# Interface mutations in a minibinder against pseudaminic acid cytidylyltransferase

The target is pseudaminic acid cytidylyltransferase from Gammaproteobacteria.

Target sequence: MNVCIIPARGGSKRIPRKNIKNFCGKPIIAYAIEAAITSGCFDQVIVSTDDQEIAEVARKFGAKTPFIRPAELSDDHCGTLEVINHAINWLAEAGTPANYVCTLYGTSPFVKAESLKKALSILTSQTEKIYCFGVCEYPVPIQQAFSISDKQKIAMFEPDSFGIRTQDLTPAYFDAGQFYWGTAQGFLSEKCMFSDAAIPYILPKYEVHDIDNNDDWILAEAMYVALEKIALENTP

Starting binder sequence: SGEEREIERQKGEVADFLRSLKEYIRRNRGGKSLKENIEEYLRQLRRFYRENAEEYPVSQKLIELIIEYLESQ

Backbone model:
């Protein structure tokens, strides 16, 4: 059984009601739910929430809310892995154990159903790997980054990278914060994802946006509108 | 294909423009509204394109679409 788990708590300080706030005309969580359903990868698409209104919106868009997330897993200090493992354990206790699990953030309006489908295929083809998750290339070489101290002193994080041409440096990637495929046992084992146990799924930069404040929200909506316009102008 | 590469290039340009605008807003947040910062950035950008009138017809069109959306907010 393959399960999508969308964590979406009700408490958000920087953007009130973030997970159900309208993004380009519908609740932002709807984009993740619809991508998961459209992918055809999942026996269940589950939203893990402590909030009844979020649960109702999730169900309206076709997700299931078979439980309400316990209060101790809904505070500011609870990690995402704890939330996902609660859902995995709940499914096992309900007699519907998961084999493959995809964590998909509810604030992922650019996620593609095709990416979810391809990433599962990649993971299942490499039986020794535990994870496959979305990553994005840094726009600049991080090896030549430096800090500036309170006393205005410069220190490189990797001093041996000084003077190396950009094209001669290994590209660096970051966690896109979008989707994370894994085996249920892999998540329960808590094995480190930033390791050779994981397969990187490289996302194009236009699908990766951190939305941390209201300005970010507006800029992400502008990006969404632009991408839709490009798609329409290139459709026969 | 060549058409697919052009579409990917357009998407990348829009992403780069929005990243640059986000960085401008972040540096100039104090004392100015979001709208004021966007208008100031756009005036500088439009002046640059006029003074460097190379052909960017697709990029300019997409940037104007983004500007229209942002101004409607």
């Amino acid at each position: 059984m393959n399960v999508c788990i969308i964590p979406a708590r009700g408490g958000s300080k920087r953007i009130p009601r973030k997970n159900i706030k309208n993004f380009c005309g519908k609740p932002i969580i709807a984009y993740a739910i619809e991508a998961a359903i459209t992918s055809g990868c999942f026996d269940q698409v589950i939203v893990s929430t402590d909030d009844q209104e979020i649960a109702e919106v999730a169900r309206k868009f076709g997700a299931k809310t078979p439980f309400i997330r316990p209060a101790e897993l809904s505070d500011d200090h609870c990690g995402t892995l704890e939330v996902i493992n609660h859902a995995i354990n709940w499914l096992a206790e309900a007699g519907t154990p998961a084999n493959y699990v995809c964590t998909l953030y509810g604030t992922s309006p650019f996620v593609k159903a095709e990416s979810l489908k391809k990433a599962l295929s990649i993971l299942t083809s490499q039986t020794e790997k535990i994870y496959c998750f979305g990553v994005c290339e840094y726009p600049v070489p991080i090896q030549q980054a430096f800090s500036i101290s309170d006393k205005q002193k410069i220190a490189m994080f990797e001093p041996d990278s000084f003077g190396i041409r950009t094209q001669d440096l290994t590209p660096a990637y970051f966690d896109a914060g979008q989707f994370y495929w894994g085996t249920a046992q892999g998540f329960l084992s808590e094995k480190c994802m930033f390791s050779d146990a994981a397969i990187p799924y490289i996302l194009p930069k236009y699908e990766v946006h951190d939305i941390d404040n209201n300005d970010d929200w507006i800029l992400a909506e502008a990006m969404y509108v632009a991408l839709e316009k490009i798609a329409l102008e290139n459709t026969p | 294909s060549g058409e697919e590469r052009e579409i990917e290039r357009q998407k990348g340009e829009v992403a780069d423009f929005l990243r640059s605008l986000k960085e401008y807003i972040r540096r100039n947040r104090g004392g100015k509204s979001l709208k004021e910062n966007i208008e100031e950035y756009l005036r500088q950008l439009r002046r640059f394109y006029r003074e460097n009138a190379e052909e960017y017809p697709v990029s300019q069109k997409l940037i104007e679409l983004i500007i229209e959306y942002l101004e409607s907010q």

All structures and changes in binding described here are computational predictions, not experimental observations.

## Trial 1: A15I

A15, in the binder's first helix, rests against target K205, Y206 and M223. Enlarging it to isoleucine is predicted to be harmless but brings no gain, so the starting design remains the incumbent. I15 meets the same target residues, which suggests that the site has room for a larger side chain but offers it no new partner.

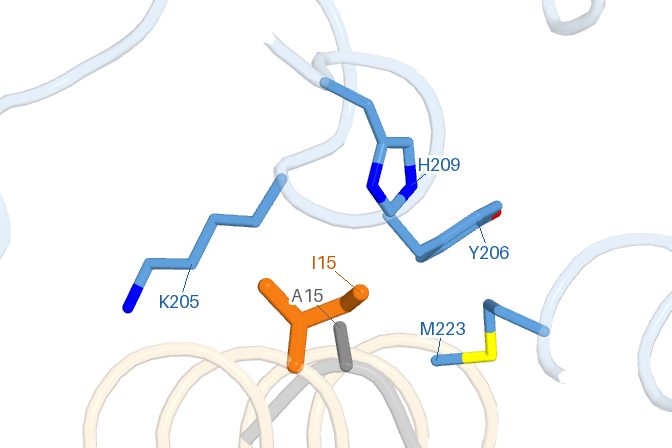
A15I beside target K205, Y206, H209 and M223, with the old side chain in gray, the new one in orange and target residues in blue. Here and below, any dashes link polar atoms that lie close in one sampled model; a bond that most other predictions lack is treated as absent in the text.

## Trial 2: L18V

Binder L18, one turn further along, lies against target M223. With valine in its place, the modelled interface is about as good as before, and leucine is retained. V18 still reaches M223, so a smaller aliphatic group appears sufficient for this contact.

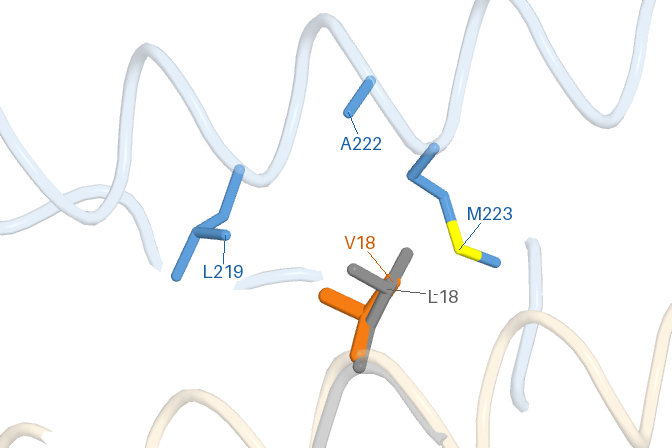
L18V near target L219, A222 and M223.

## Trial 3: I66M

In the binder's third helix, I66 only grazes target A222 and A226. Methionine here is predicted to improve binding, and the I66M design becomes the incumbent.

M66 settles against target A222 and M223, and the binder shifts. Binder K11 gains a hydrogen bond to target Y206 and binder D16 closes on target P139 and K205, while binder V14 and L18 lose touch with M223. The long, unbranched side chain probably reaches a nonpolar surface that the β-branched isoleucine cannot cover.

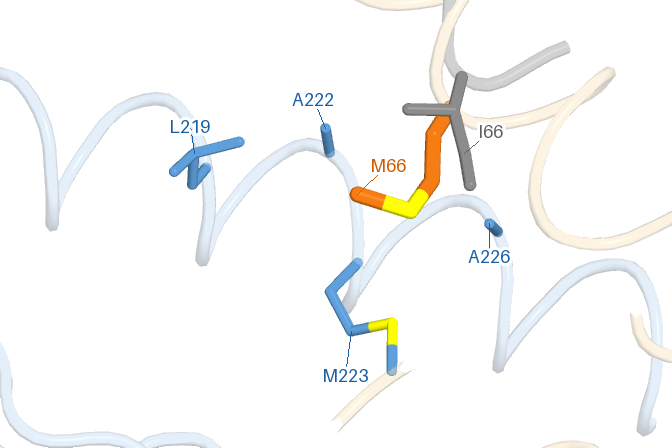
I66M with target L219, A222, M223 and A226.

## Trial 4: E8A

Binder E8, early in the first helix, leans on target Y206 and forms a hydrogen bond with it. Truncation to alanine has a neutral predicted effect and is not adopted. A8 still touches the tyrosine, but the hydrogen bond disappears, as does the one from binder K11. These bonds seem to contribute little, perhaps because water can replace them.

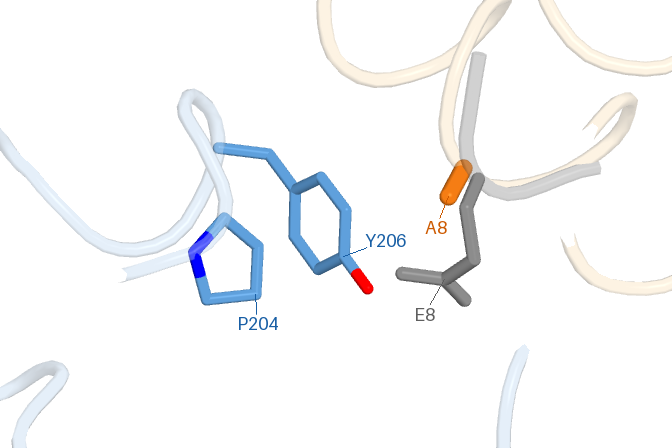
E8A beside target P204 and Y206.

## Trial 5: L34H

L34, in the binder's second helix, presents a hydrocarbon side chain to the acidic target residue D215. When histidine replaces it, the modelled interface improves greatly, and I66M+L34H becomes the incumbent.

H34 forms a hydrogen bond with D215 and fits against target N214 and I218. Its ring plausibly suits this mixed surface by combining polar nitrogens with a flat face for packing. Changes elsewhere may also matter: binder V14 and L18 regain target M223, although binder K22 loses its salt bridge to target D216.

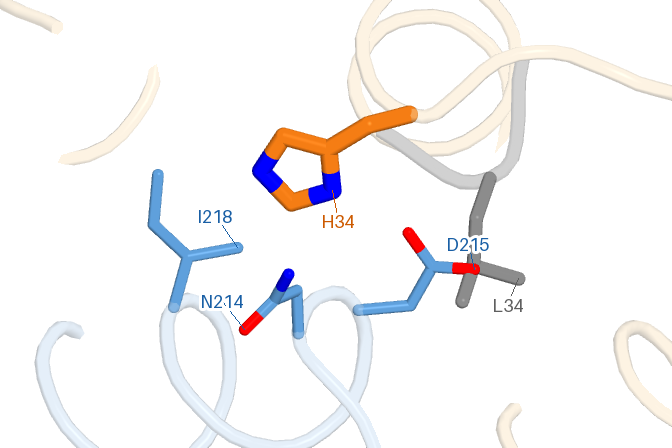
L34H with target N214, D215 and I218, the old binder superimposed on the new pose.

## Trial 6: Y41Q

Binder Y41, also in the second helix, lies across target D215 and L219 and hydrogen-bonds to the D215 backbone. Glutamine leaves predicted binding essentially unchanged, and the incumbent stands. Q41 preserves the backbone bond and the L219 contact, while binder R29 gains a salt bridge to D215. An aromatic ring thus appears unnecessary here.

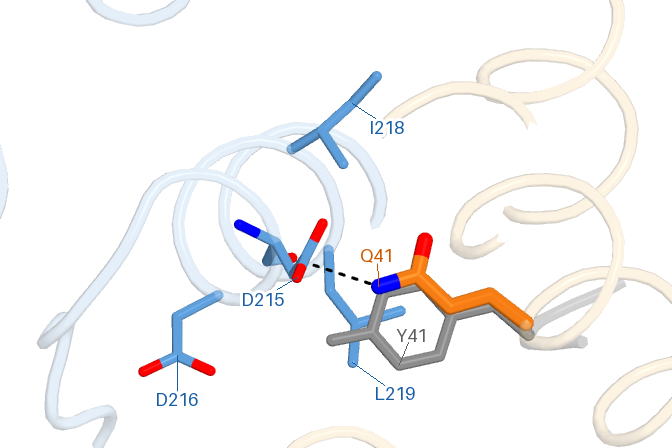
Y41Q facing target D215, D216, I218 and L219.

## Trial 7: I38V

I38 sits between H34 and Y41 on the binder's second helix, in contact with target I218. Shortening it to valine is predicted to be harmless, though the mutation is not carried forward. V38 only brushes I218, implying that close contact is dispensable, at least while the side chain stays hydrophobic.

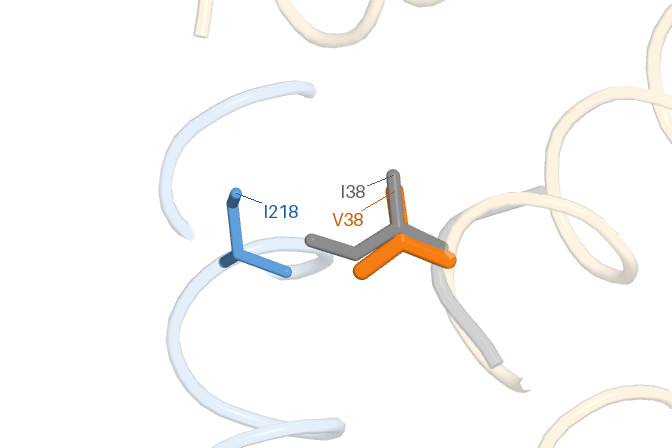
I38V next to target I218.

## Trial 8: Y41N

This mutation puts a short amide in place of binder Y41, which touches target L219 and bonds to the backbone of target D215. The modelled interface neither improves nor deteriorates appreciably, so tyrosine stays. N41 has no lasting contact with the target. Binder I25 and I38 now meet D215, however, and binder K22 pairs with target D216, so other residues may compensate.

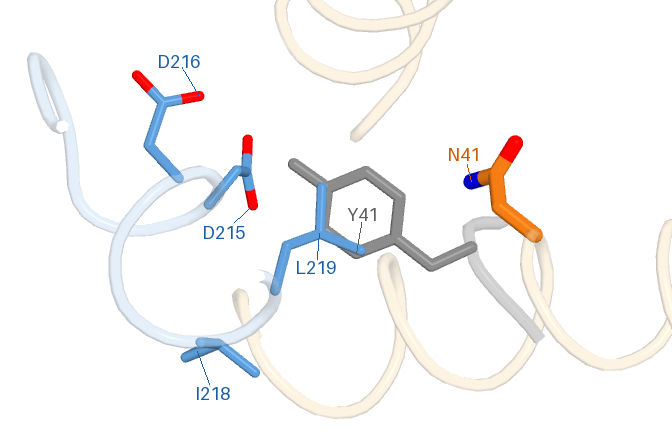
Y41N with target D215, D216, I218 and L219.

## Trial 9: L18F

In the incumbent, binder L18 spans target L219 and M223. Phenylalanine at this position is predicted to impair binding and is discarded. F18 keeps only L219, binder V14 also loses M223, and the salt bridge from binder R26 to target D212 breaks. Since the smaller valine is tolerated, the likely problem is a bulky, rigid ring that disturbs the fit of the first helix.

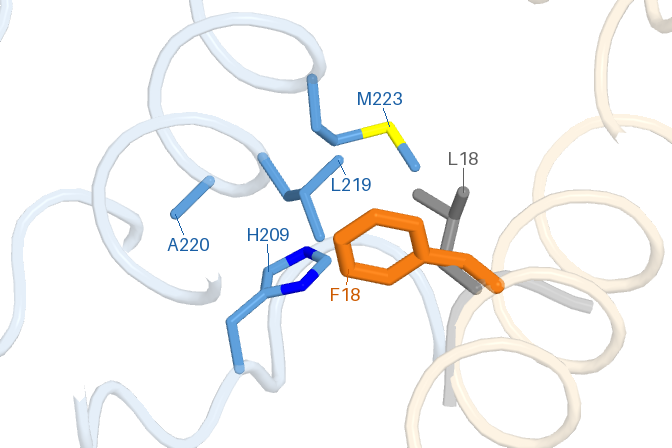
L18F among target H209, L219, A220 and M223.

## Trial 10: L62I

From the binder's third helix, L62 covers a nonpolar patch formed by target M223, A226, L227 and I230. Exchanging it for isoleucine makes little predicted difference, and the incumbent is kept. I62 retains M223 and I230 but gives up A226 and L227. Partial coverage by an equally hydrophobic residue seems to be enough.

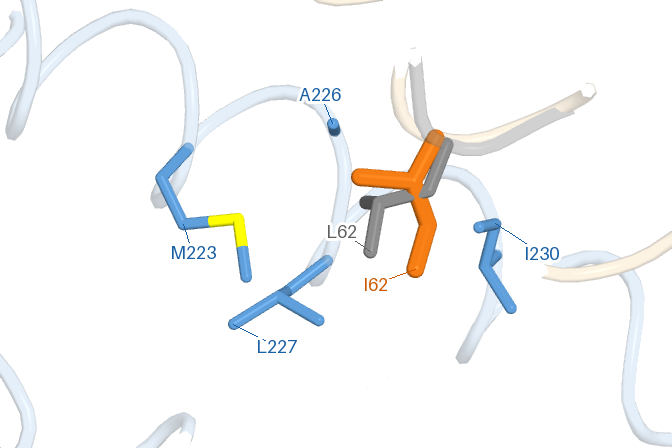
L62I opposite target M223, A226, L227 and I230.

## Trial 11: K22V

Binder K22 extends from the first helix along target D216 and L219 and hydrogen-bonds to the backbone of target D210. The predicted effect of valine is neutral, so lysine remains. V22 scarcely reaches the target, but binder R26 forms both a backbone hydrogen bond and a salt bridge with D210, and binder R29 pairs with target D215. The nearby arginines apparently stand in for the lysine on this acidic surface.

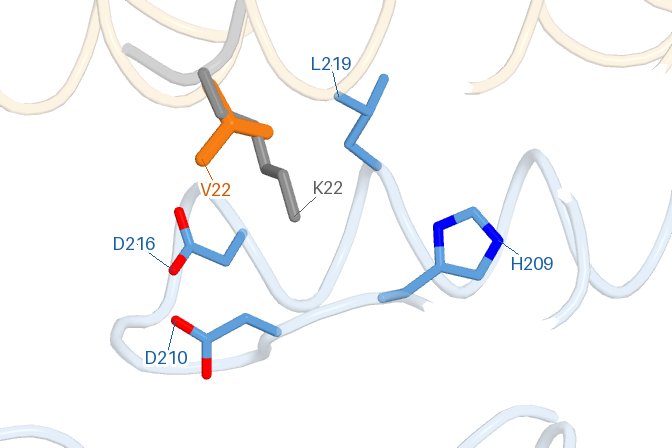
K22V near target H209, D210, D216 and L219.

## Trial 12: K61V

K61, in the binder's third helix, rests on target I230. With valine there, the modelled interface deteriorates, and the mutation is dropped. V61 still touches I230, so the local contact does not explain the result. Further away, binder V14 and L18 lose target M223, and L18 also loses target L219. Valine's low helix propensity might alter how the helices sit.

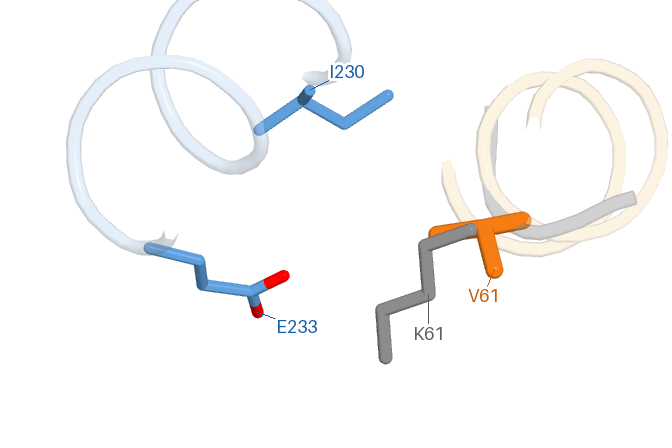
K61V beside target I230 and E233.

## Trial 13: D16G

D16, in the binder's first helix, touches target P139 and forms a salt bridge with target K205. Mutation to glycine is predicted to be harmful, and aspartate is kept. G16 loses both partners, and binder R19 no longer bonds to the K205 backbone, though it gains a salt bridge to target D210. The cost may come from the weakened hold around K205, from glycine's tendency to loosen helices, or from both.

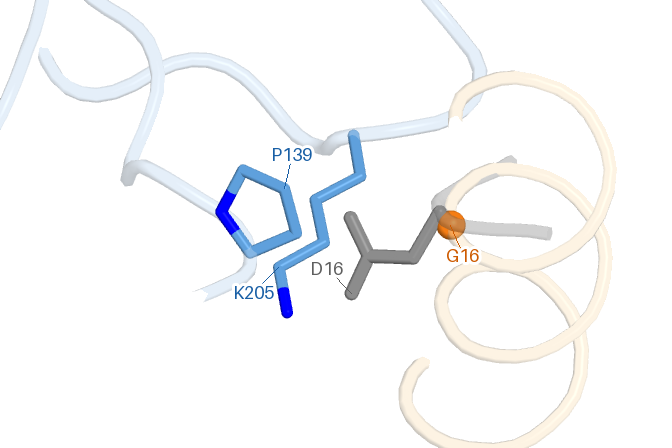
D16G with target P139 and K205.

## Trial 14: I38D

Here a carboxylate replaces the hydrocarbon of binder I38, which lies against target I218. The predicted effect is strongly negative, and the incumbent is unchanged.

D38 makes no stable target contact. Binder H34 also parts from target N214, binder D16 from target P139, and binder R26 from target D212. Because valine nearly loses I218 without penalty, the charge is the more likely cause: aspartate is costly to desolvate beside a nonpolar residue and may be repelled by the acidic stretch around target D215.

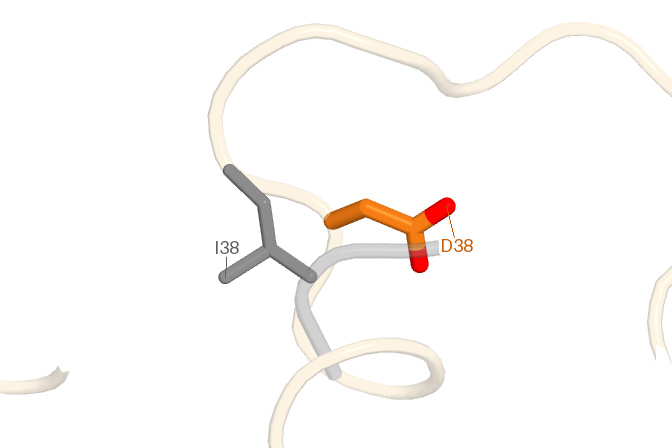
I38D, with the old binder superimposed on the new pose and no target residue near enough to draw.

## Trial 15: Y69R

Binder Y69, late in the third helix, lies over target E221, A222 and V225. Arginine is predicted to impair binding and is not retained. R69 forms a salt bridge with E221 and still touches A222 and V225, but binder V14 loses target M223 and binder Y41 loses its bond to the target D215 backbone. The new ion pair probably fails to replace the broad packing surface of the ring.

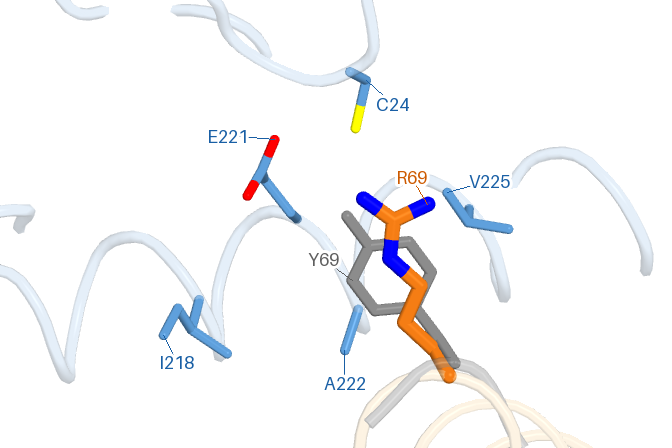
Y69R with target C24, I218, E221, A222 and V225.

## Trial 16: V14N

V14, in the binder's first helix, touches target M223. On substitution with asparagine, the modelled interface deteriorates sharply, so valine stays. N14 has no persistent target partner, and binder H34 loses target I218. Separation from M223 cannot be the whole explanation, since it also accompanies I66M and Y41N. More plausibly, a polar amide is poorly accommodated in these nonpolar surroundings.

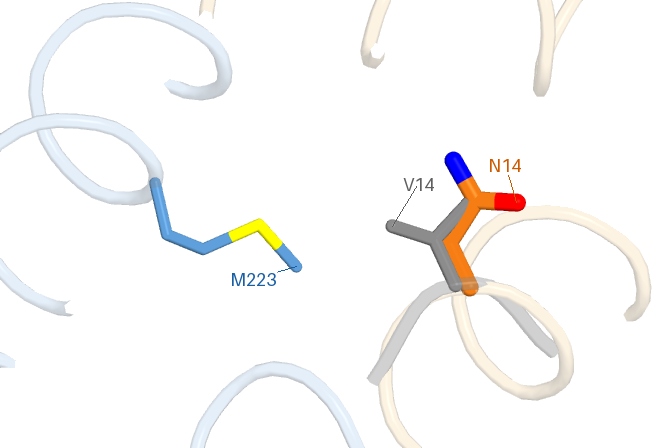
V14N near target M223.

## Trial 17: K61Y

This trial substitutes an aromatic ring for binder K61, whose target partner is I230. The mutation is predicted to be harmful and is set aside. Y61 keeps I230 and adds a hydrogen bond to target E233, yet binder V14 loses target M223 and binder M66 loses target L219. As valine also fares poorly, lysine's charge or flexibility may matter in a way the local contacts do not reveal.

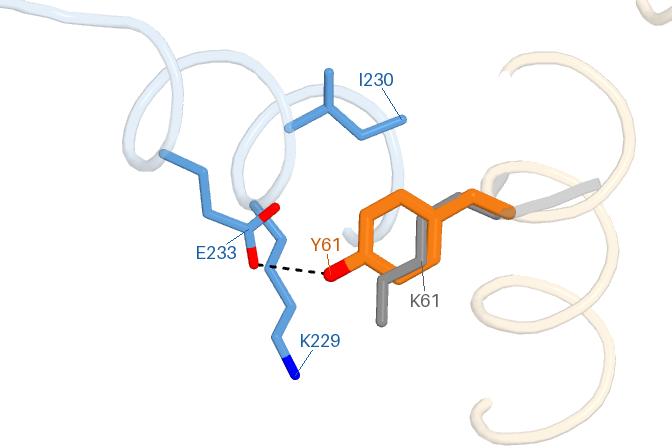
K61Y beside target K229, I230 and E233.

## The final design and the target's preferences

The best design is I66M+L34H, which is predicted to bind far better than the starting design and has a confidently modelled interface.

Final binder sequence: SGEEREIERQKGEVADFLRSLKEYIRRNRGGKSHKENIEEYLRQLRRFYRENAEEYPVSQKLIELMIEYLESQ

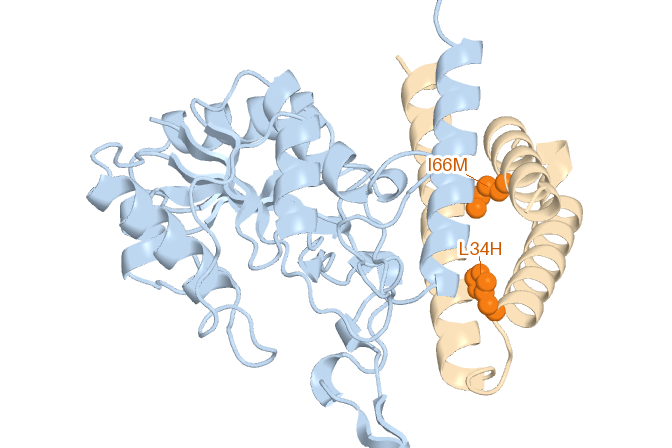
The final complex, with the target in pale blue, the binder in pale orange and the side chains introduced by I66M+L34H as orange spheres.

The predictions favor a binder that covers the nonpolar face of the target helix from I218 to I230, using binder V14, L18, I38, L62, L65, M66, Y69 and L70. Methionine is preferred to isoleucine at position 66, and tyrosine to arginine at 69. Positions 14, 18, 38 and 62 suit aliphatic side chains, with valine tolerated at 18 and 38 and isoleucine at 62.

Around this core, the predictions favor histidine at binder position 34, bonded to target D215, and aspartate at 16, paired with target K205. Lysine is preferred at 61, for less clear reasons. Binder positions 8, 15, 22 and 41 accept the substitutions tried, even where hydrogen bonds are lost.

The choices to avoid in the binder are, above all, aspartate at 38 and asparagine at 14, followed by phenylalanine at 18, glycine at 16, valine or tyrosine at 61, and arginine at 69. An added salt bridge or hydrogen bond does not by itself improve predicted binding, and it appears most useful when the nonpolar packing is preserved.